Changes to a minibinder against an archaeal N-acetylmuramoyl-L-alanine amidase

The surface covered by the binder combined an exposed helix, bearing both basic and hydrophobic side chains, with neighboring polar loops. It belonged to an archaeal N-acetylmuramoyl-L-alanine amidase, and the 72-residue minibinder met it with two helices and a C-terminal tail. Every structure, gain, loss and tie described here was computed, not measured.

Target sequence: MEPLKKVKFIAVHHSQRKIDSVKRIKNLHIKIRGWEDIGYHYLIDKKGKIYFGRSEKFIGAHVFGYNKNSIGICLIGNFDEEKPTKKQIQTLIKFLKEKVRKFKIPIKNILGHREFLNVTKTCPGKFIDMEKIRRMLM

Starting binder sequence: QYIPSEAEIPDTVEGADKLLDKLFKQADKLFDELKRLKKAGKDNSKHGRQVKRDIRKVKKVILAIYARYFDQ

Each mutant was made from and compared with the parent, meaning the best design up to that point. Position numbers refer to the binder, while names such as R17 refer to the target unless marked as the binder's.

1. The change was D to E at position 71, in the tail, where the aspartate formed a salt bridge with K121 and hydrogen-bonded to Q16 through its own backbone. It was predicted to be neutral, and the parent stayed. Glutamate kept the Q16 bond and lay against K121 without the salt bridge, suggesting that the charge pair contributed little.

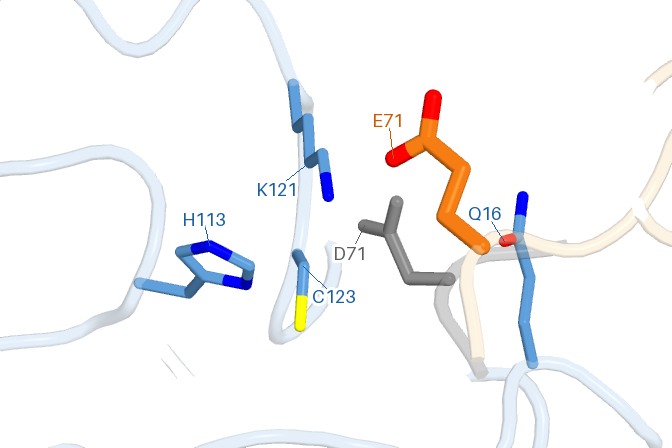
D to E at position 71 near target Q16, H113, K121 and C123, with the old side chain gray, the new one orange and target residues blue. The close-ups each come from a single predicted structure, whose polar contacts are dashed; the description keeps to bonds found in a majority of the models.

2. This mutant combined D to S at position 21, I to G at 62, L to I at 63 and F to K at 70. The aspartate had paired with R17, the isoleucine and leucine had covered I32, and the phenylalanine had rested on Q16 and R17. The set was predicted to be strongly deleterious, and no reliable binding mode emerged. Lost hydrophobic cover and a lysine near R17 were plausible, unseparated causes.

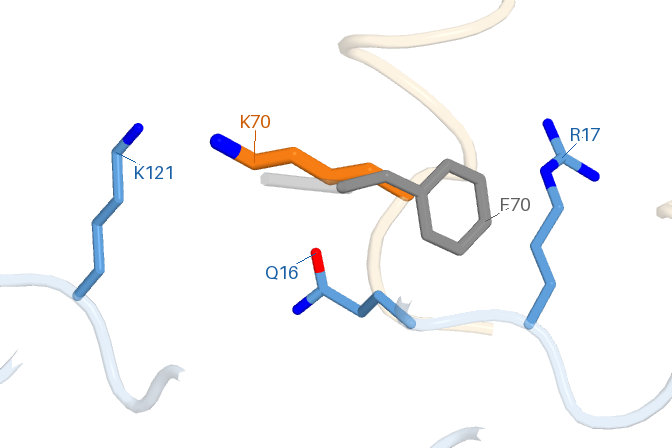
F to K at position 70, with target Q16, R17 and K121.

3. Next came L to Q at position 20, L to Y at 63, D to S at 71 and Q to N at 72. The leucines had touched R17 and I32/R33 respectively, the aspartate Q16 and K121, and the glutamine S15, L28 and R33. Together they were predicted to diminish binding sharply. The binder could not be placed with confidence, so no contact explained the drop.

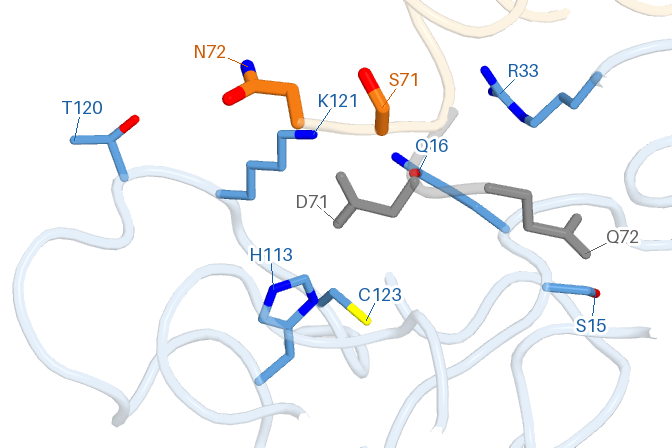
Q to N at position 72 and D to S at 71, laid onto the parent's pose near target S15, Q16, R33 and K121.

4. The changes were L to N at position 20, which lay against R17, F to W at 24, which covered R24 and L28, and D to N at 71, the partner of K121. The combination was predicted to be harmless but no improvement, and was not kept. Asparagine 20 only grazed R17, tryptophan extended to N27 and I32, and asparagine 71 hydrogen-bonded to K121. Gains and losses may have cancelled.

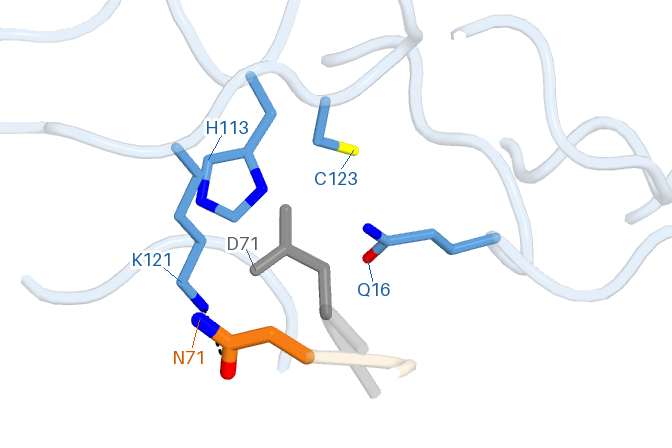
D to N at position 71, with target Q16, H113, K121 and C123.

5. D to R at position 71 reversed the charge facing K121. This was predicted to be neutral, leaving the parent in place. Arginine lost the K121 contact but kept the backbone bond to Q16, while the backbone of binder Q72 switched from R33 to K121. At this stage, the main chain seemed to matter more here than the charge.

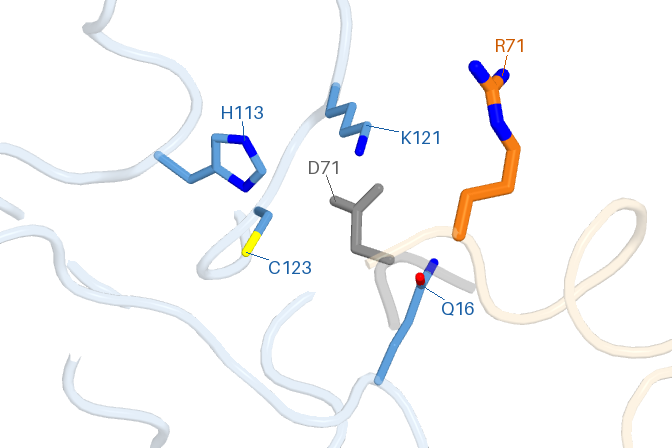
D to R at position 71, with target Q16, H113, K121 and C123.

6. This mutant carried L to K at position 20, D to N at 28, F to L at 31 and F to Y at 70. The old residues had contacted, in order, R17, R24/N27, K31/I32 and Q16/R17. It was predicted to be very harmful, and its placement was uncertain. Adding a positive charge and removing a negative one probably suited this basic surface poorly, though the aromatic changes could also have contributed.

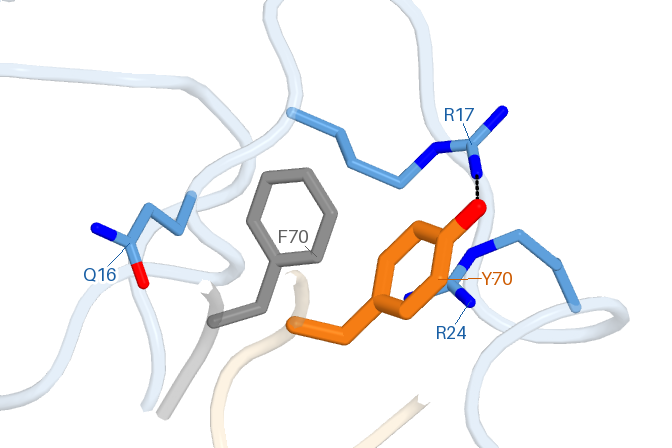
F to Y at position 70, with target Q16, R17 and R24.

7. D to S at position 17 replaced a first-helix aspartate that formed a salt bridge with R17. The change was predicted to be neutral and was not adopted. Serine hydrogen-bonded to the same arginine, apparently an adequate substitute.

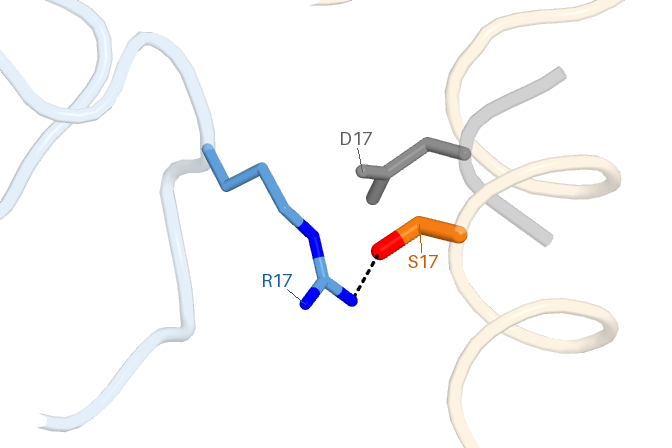
D to S at position 17, with target R17.

8. Here D to N at position 21 came with A to S at 27 and V to T at 61. The aspartate had paired with R17, and the other two had no consistent target contact. The mutant was predicted to be beneficial and became the parent. Asparagine hydrogen-bonded to R17, serine brushed I32, threonine stayed clear of the target, and binder F31 lost its I32 contact. These shifts did not clearly explain the gain or single out a change.

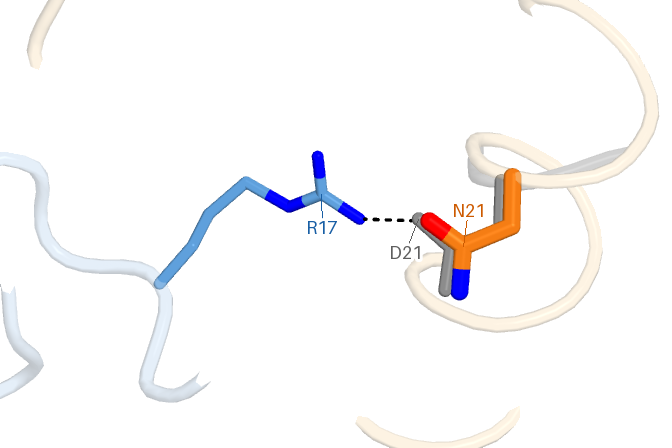
D to N at position 21, with target R17.

9. The changes were L to S at position 20, N to Q at 21, S to V at 27 and K to Y at 59. The first two residues had engaged R17 and the others I32, the serine only lightly. The set was predicted to diminish binding greatly, and gave no trustworthy model of the complex. Disturbing both patches at once may have been too much.

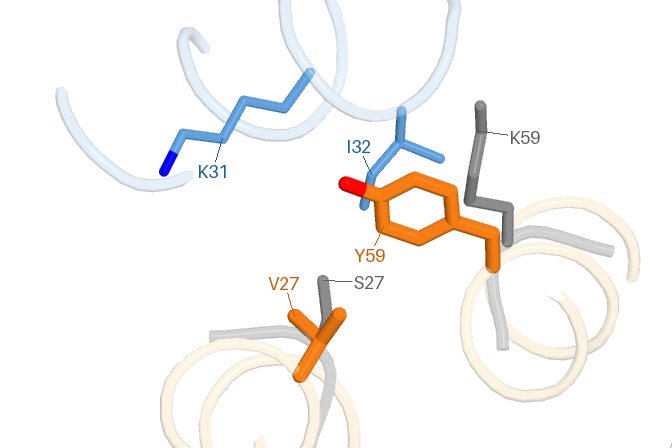
K to Y at position 59 and S to V at 27, with target K31 and I32.

10. V to K at position 13 altered a first-helix residue with no lasting target contact. It was predicted to boost binding, and this mutant became the parent. Lysine formed a salt bridge with E81, which had sat near the like-charged binder E14 in the starting design. A long, positive side chain probably suited this acidic edge of the site.

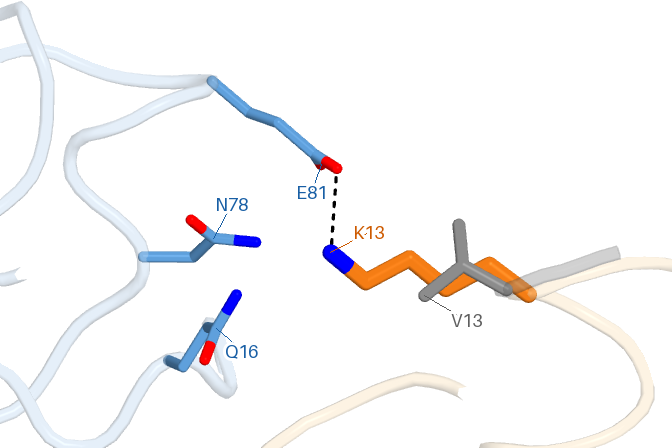
V to K at position 13, with target Q16, N78 and E81.

11. K to R at position 13, the partner of E81, was combined with L to A at 23, K to R at 25 and K to R at 39, none of which regularly touched the target. The set was predicted to be helpful and was carried forward. Arginine 13 traded E81 for a hydrogen bond to the Q16 backbone, and the other three remained out of contact. In the tail, binder D71 gained the T122 backbone and C123, and binder Q72 bonded to H13, while binder D17 lost its R17 salt bridge. A better-seated tail may explain the gain, but no change was isolated.

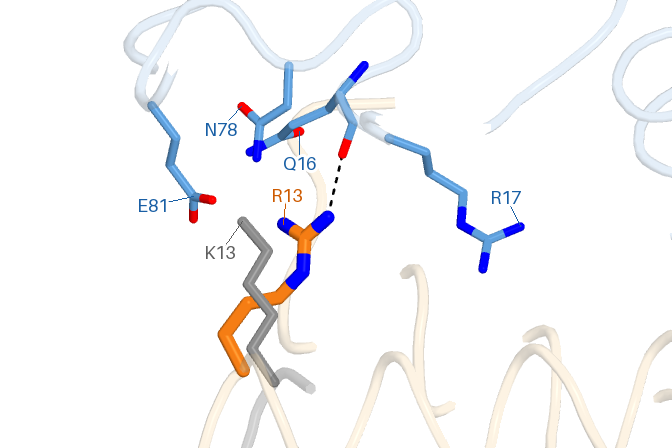
K to R at position 13, with target Q16, R17, N78 and E81.

12. S to Y at position 27 replaced the serine that brushed I32. This was predicted to be strongly deleterious and was dropped. Tyrosine lay against K31 and I32, and binder F24 also reached I32, so the contacts alone did not explain the loss. The ring may have crowded a space better suited to a small residue.

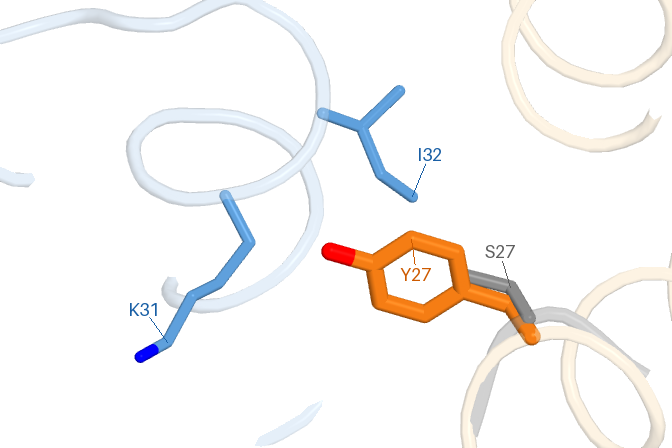
S to Y at position 27, with target K31 and I32.

13. This mutant had F to L at position 24, K to P at 59 and F to M at 70, whose old side chains met R17/R24, I32 and Q16/R17 respectively. A large drop in binding was predicted. Leucine kept only R24, proline and methionine retained their partners, and binder Q72 lost H13 and Y40. Proline may have strained the second helix, and the loss of flat rings beside arginines may also have hurt.

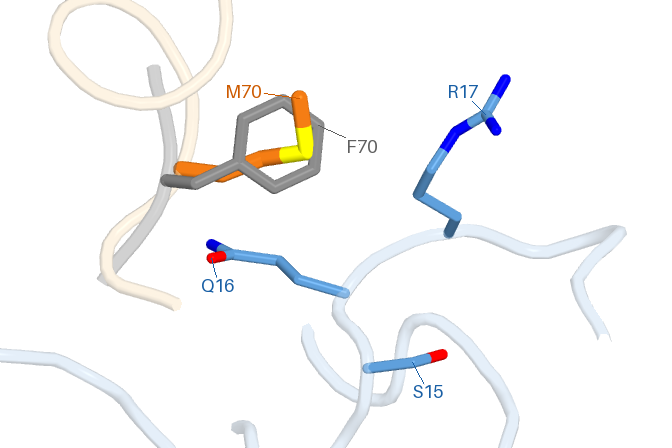
F to M at position 70, with target S15, Q16 and R17.

14. The changes were F to I at position 24, D to N at 28 and D to F at 71. The phenylalanine had covered R17 and R24, aspartate 28 had paired with R24, and aspartate 71 had hydrogen-bonded to Q16 and the loop from K121 to C123. The mutant was predicted to be highly harmful. Isoleucine only skimmed R17, asparagine lost R24, and phenylalanine 71 merely leaned on K121. Losing both grips on R24 along with the tail's polar network was the likely cost.

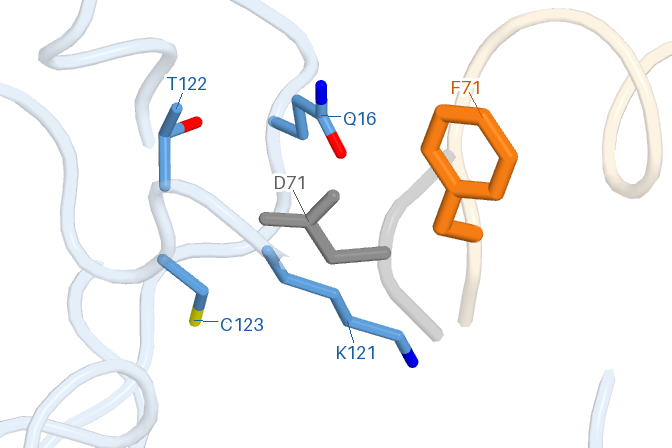
D to F at position 71, with target Q16, K121, T122 and C123.

15. I to Q at position 62 came with Y to H at 69 and F to W at 70. The isoleucine had touched I32, the tyrosine had grazed Q16, and the phenylalanine had covered Q16 and R17. The trio was predicted to be severely deleterious, with no dependable docking position. A polar group against I32 or a bulkier ring in the tail could have been responsible.

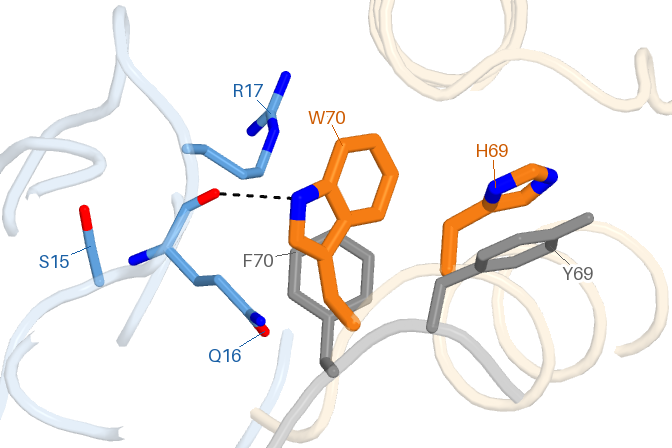
F to W at position 70 and Y to H at 69, with target S15, Q16 and R17.

16. F to E at position 31 replaced a ring that rested against K31. On its own, this was predicted to diminish binding greatly. Glutamate made a salt bridge with K31, but binder R13 lost its Q16 bond and binder D71 lost bonds to K121 and T122. Hydrophobic contact along the lysine's carbon chain seemed worth more than pairing with its exposed charge.

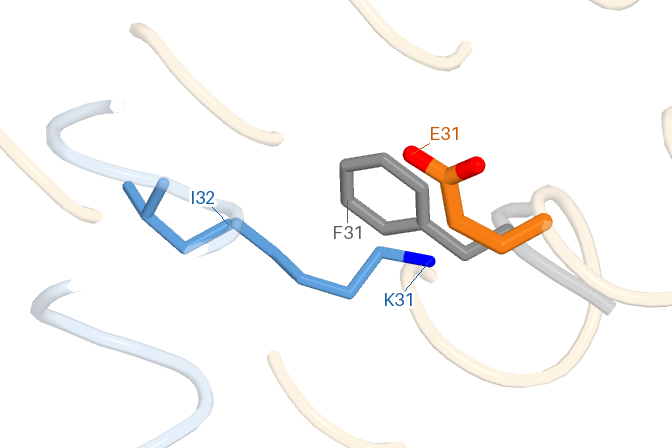
F to E at position 31, with target K31 and I32.

17. This mutant combined L to F at position 20, F to A at 31 and I to M at 62, which had touched R17, K31 and I32 respectively. It was predicted to be very harmful, and the binder found no convincing placement. Losing the ring at 31 fitted the previous result, although the other changes could have shared the blame.

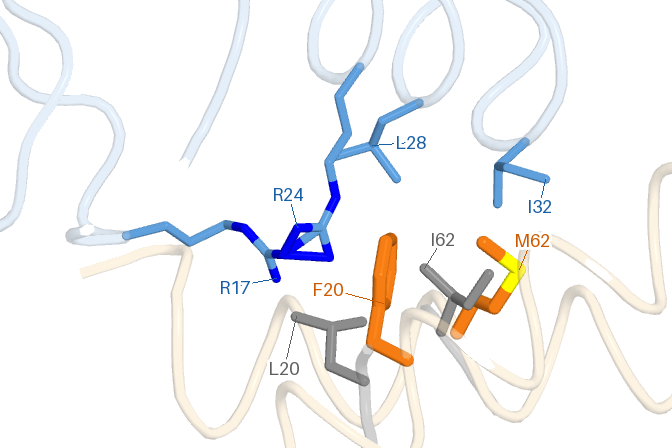
L to F at position 20 and I to M at 62, with target R17, R24, L28 and I32.

18. The changes were D to N at position 28, K to R at 59, F to D at 70 and D to E at 71. The old residues had engaged R24, I32, Q16/R17 and the Q16 and K121 loops, respectively. The set was predicted to be strongly deleterious. Arginine 59 bonded to the K31 and I32 backbone, aspartate 70 paired with R17, and glutamate 71 kept much of its network. However, position 28 lost R24, and binder Q72 lost its bonds to H13 and R33. The new polar contacts apparently could not repay these losses and the missing ring.

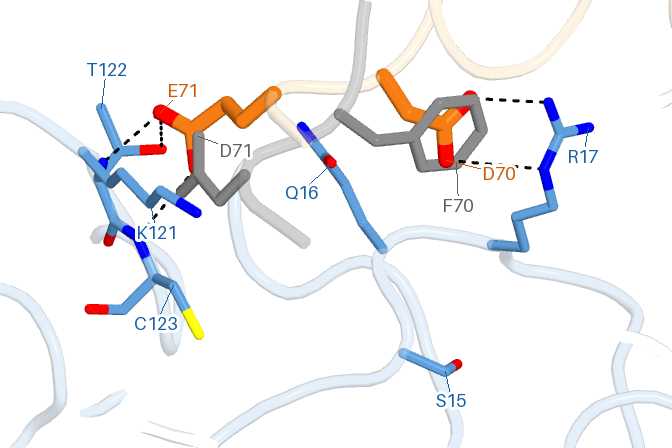
D to E at position 71 and F to D at 70, with target Q16, R17, K121, T122 and C123.

The best design was mutant 11, which included the changes carried through from mutants 8 and 10. It was predicted to bind far better than the starting design, with a confidently modelled interface.

Final binder sequence: QYIPSEAEIPDTREGADKLLNKAFRQSDKLFDELKRLKRAGKDNSKHGRQVKRDIRKVKKTILAIYARYFDQ

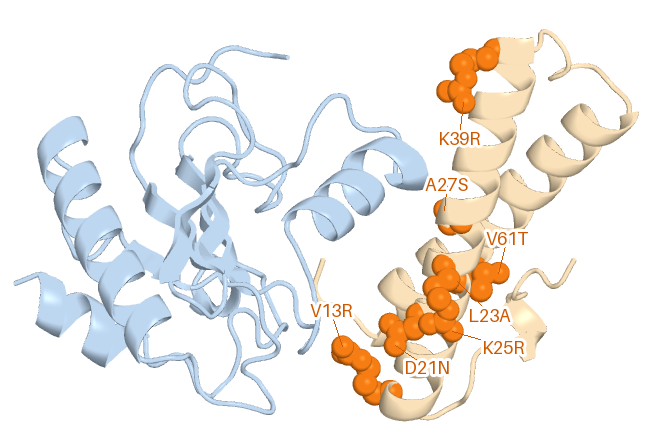
The whole final complex, with the target pale blue, the binder pale orange and side chains that differ from the start as orange spheres.

The predictions favored hydrophobic contact with this target, even along its basic side chains: leucine at position 20 against R17, a ring at 24 against R17 and R24, phenylalanine at 31 against K31, and phenylalanine at 70 against Q16 and R17. Lysine 59, isoleucine 62 and leucine 63 covered I32, and tyrosine 66 covered L28. Of these positions, only 31 was tested alone.

Among polar contacts, the predictions favored lysine or arginine at 13, near E81 and Q16, and accepted neutral hydrogen-bonding partners for R17 at 17 and 21. The best design kept aspartate 28 paired with R24 and a polar tail, with aspartate 71 against the K121 loop and glutamine 72 bonded to H13 and H113. Position 71 had tolerated different charges in the starting design. The clearest things to avoid were a bulky ring at 27 and an acid in place of the ring at 31, both predicted to be very costly despite making new contacts.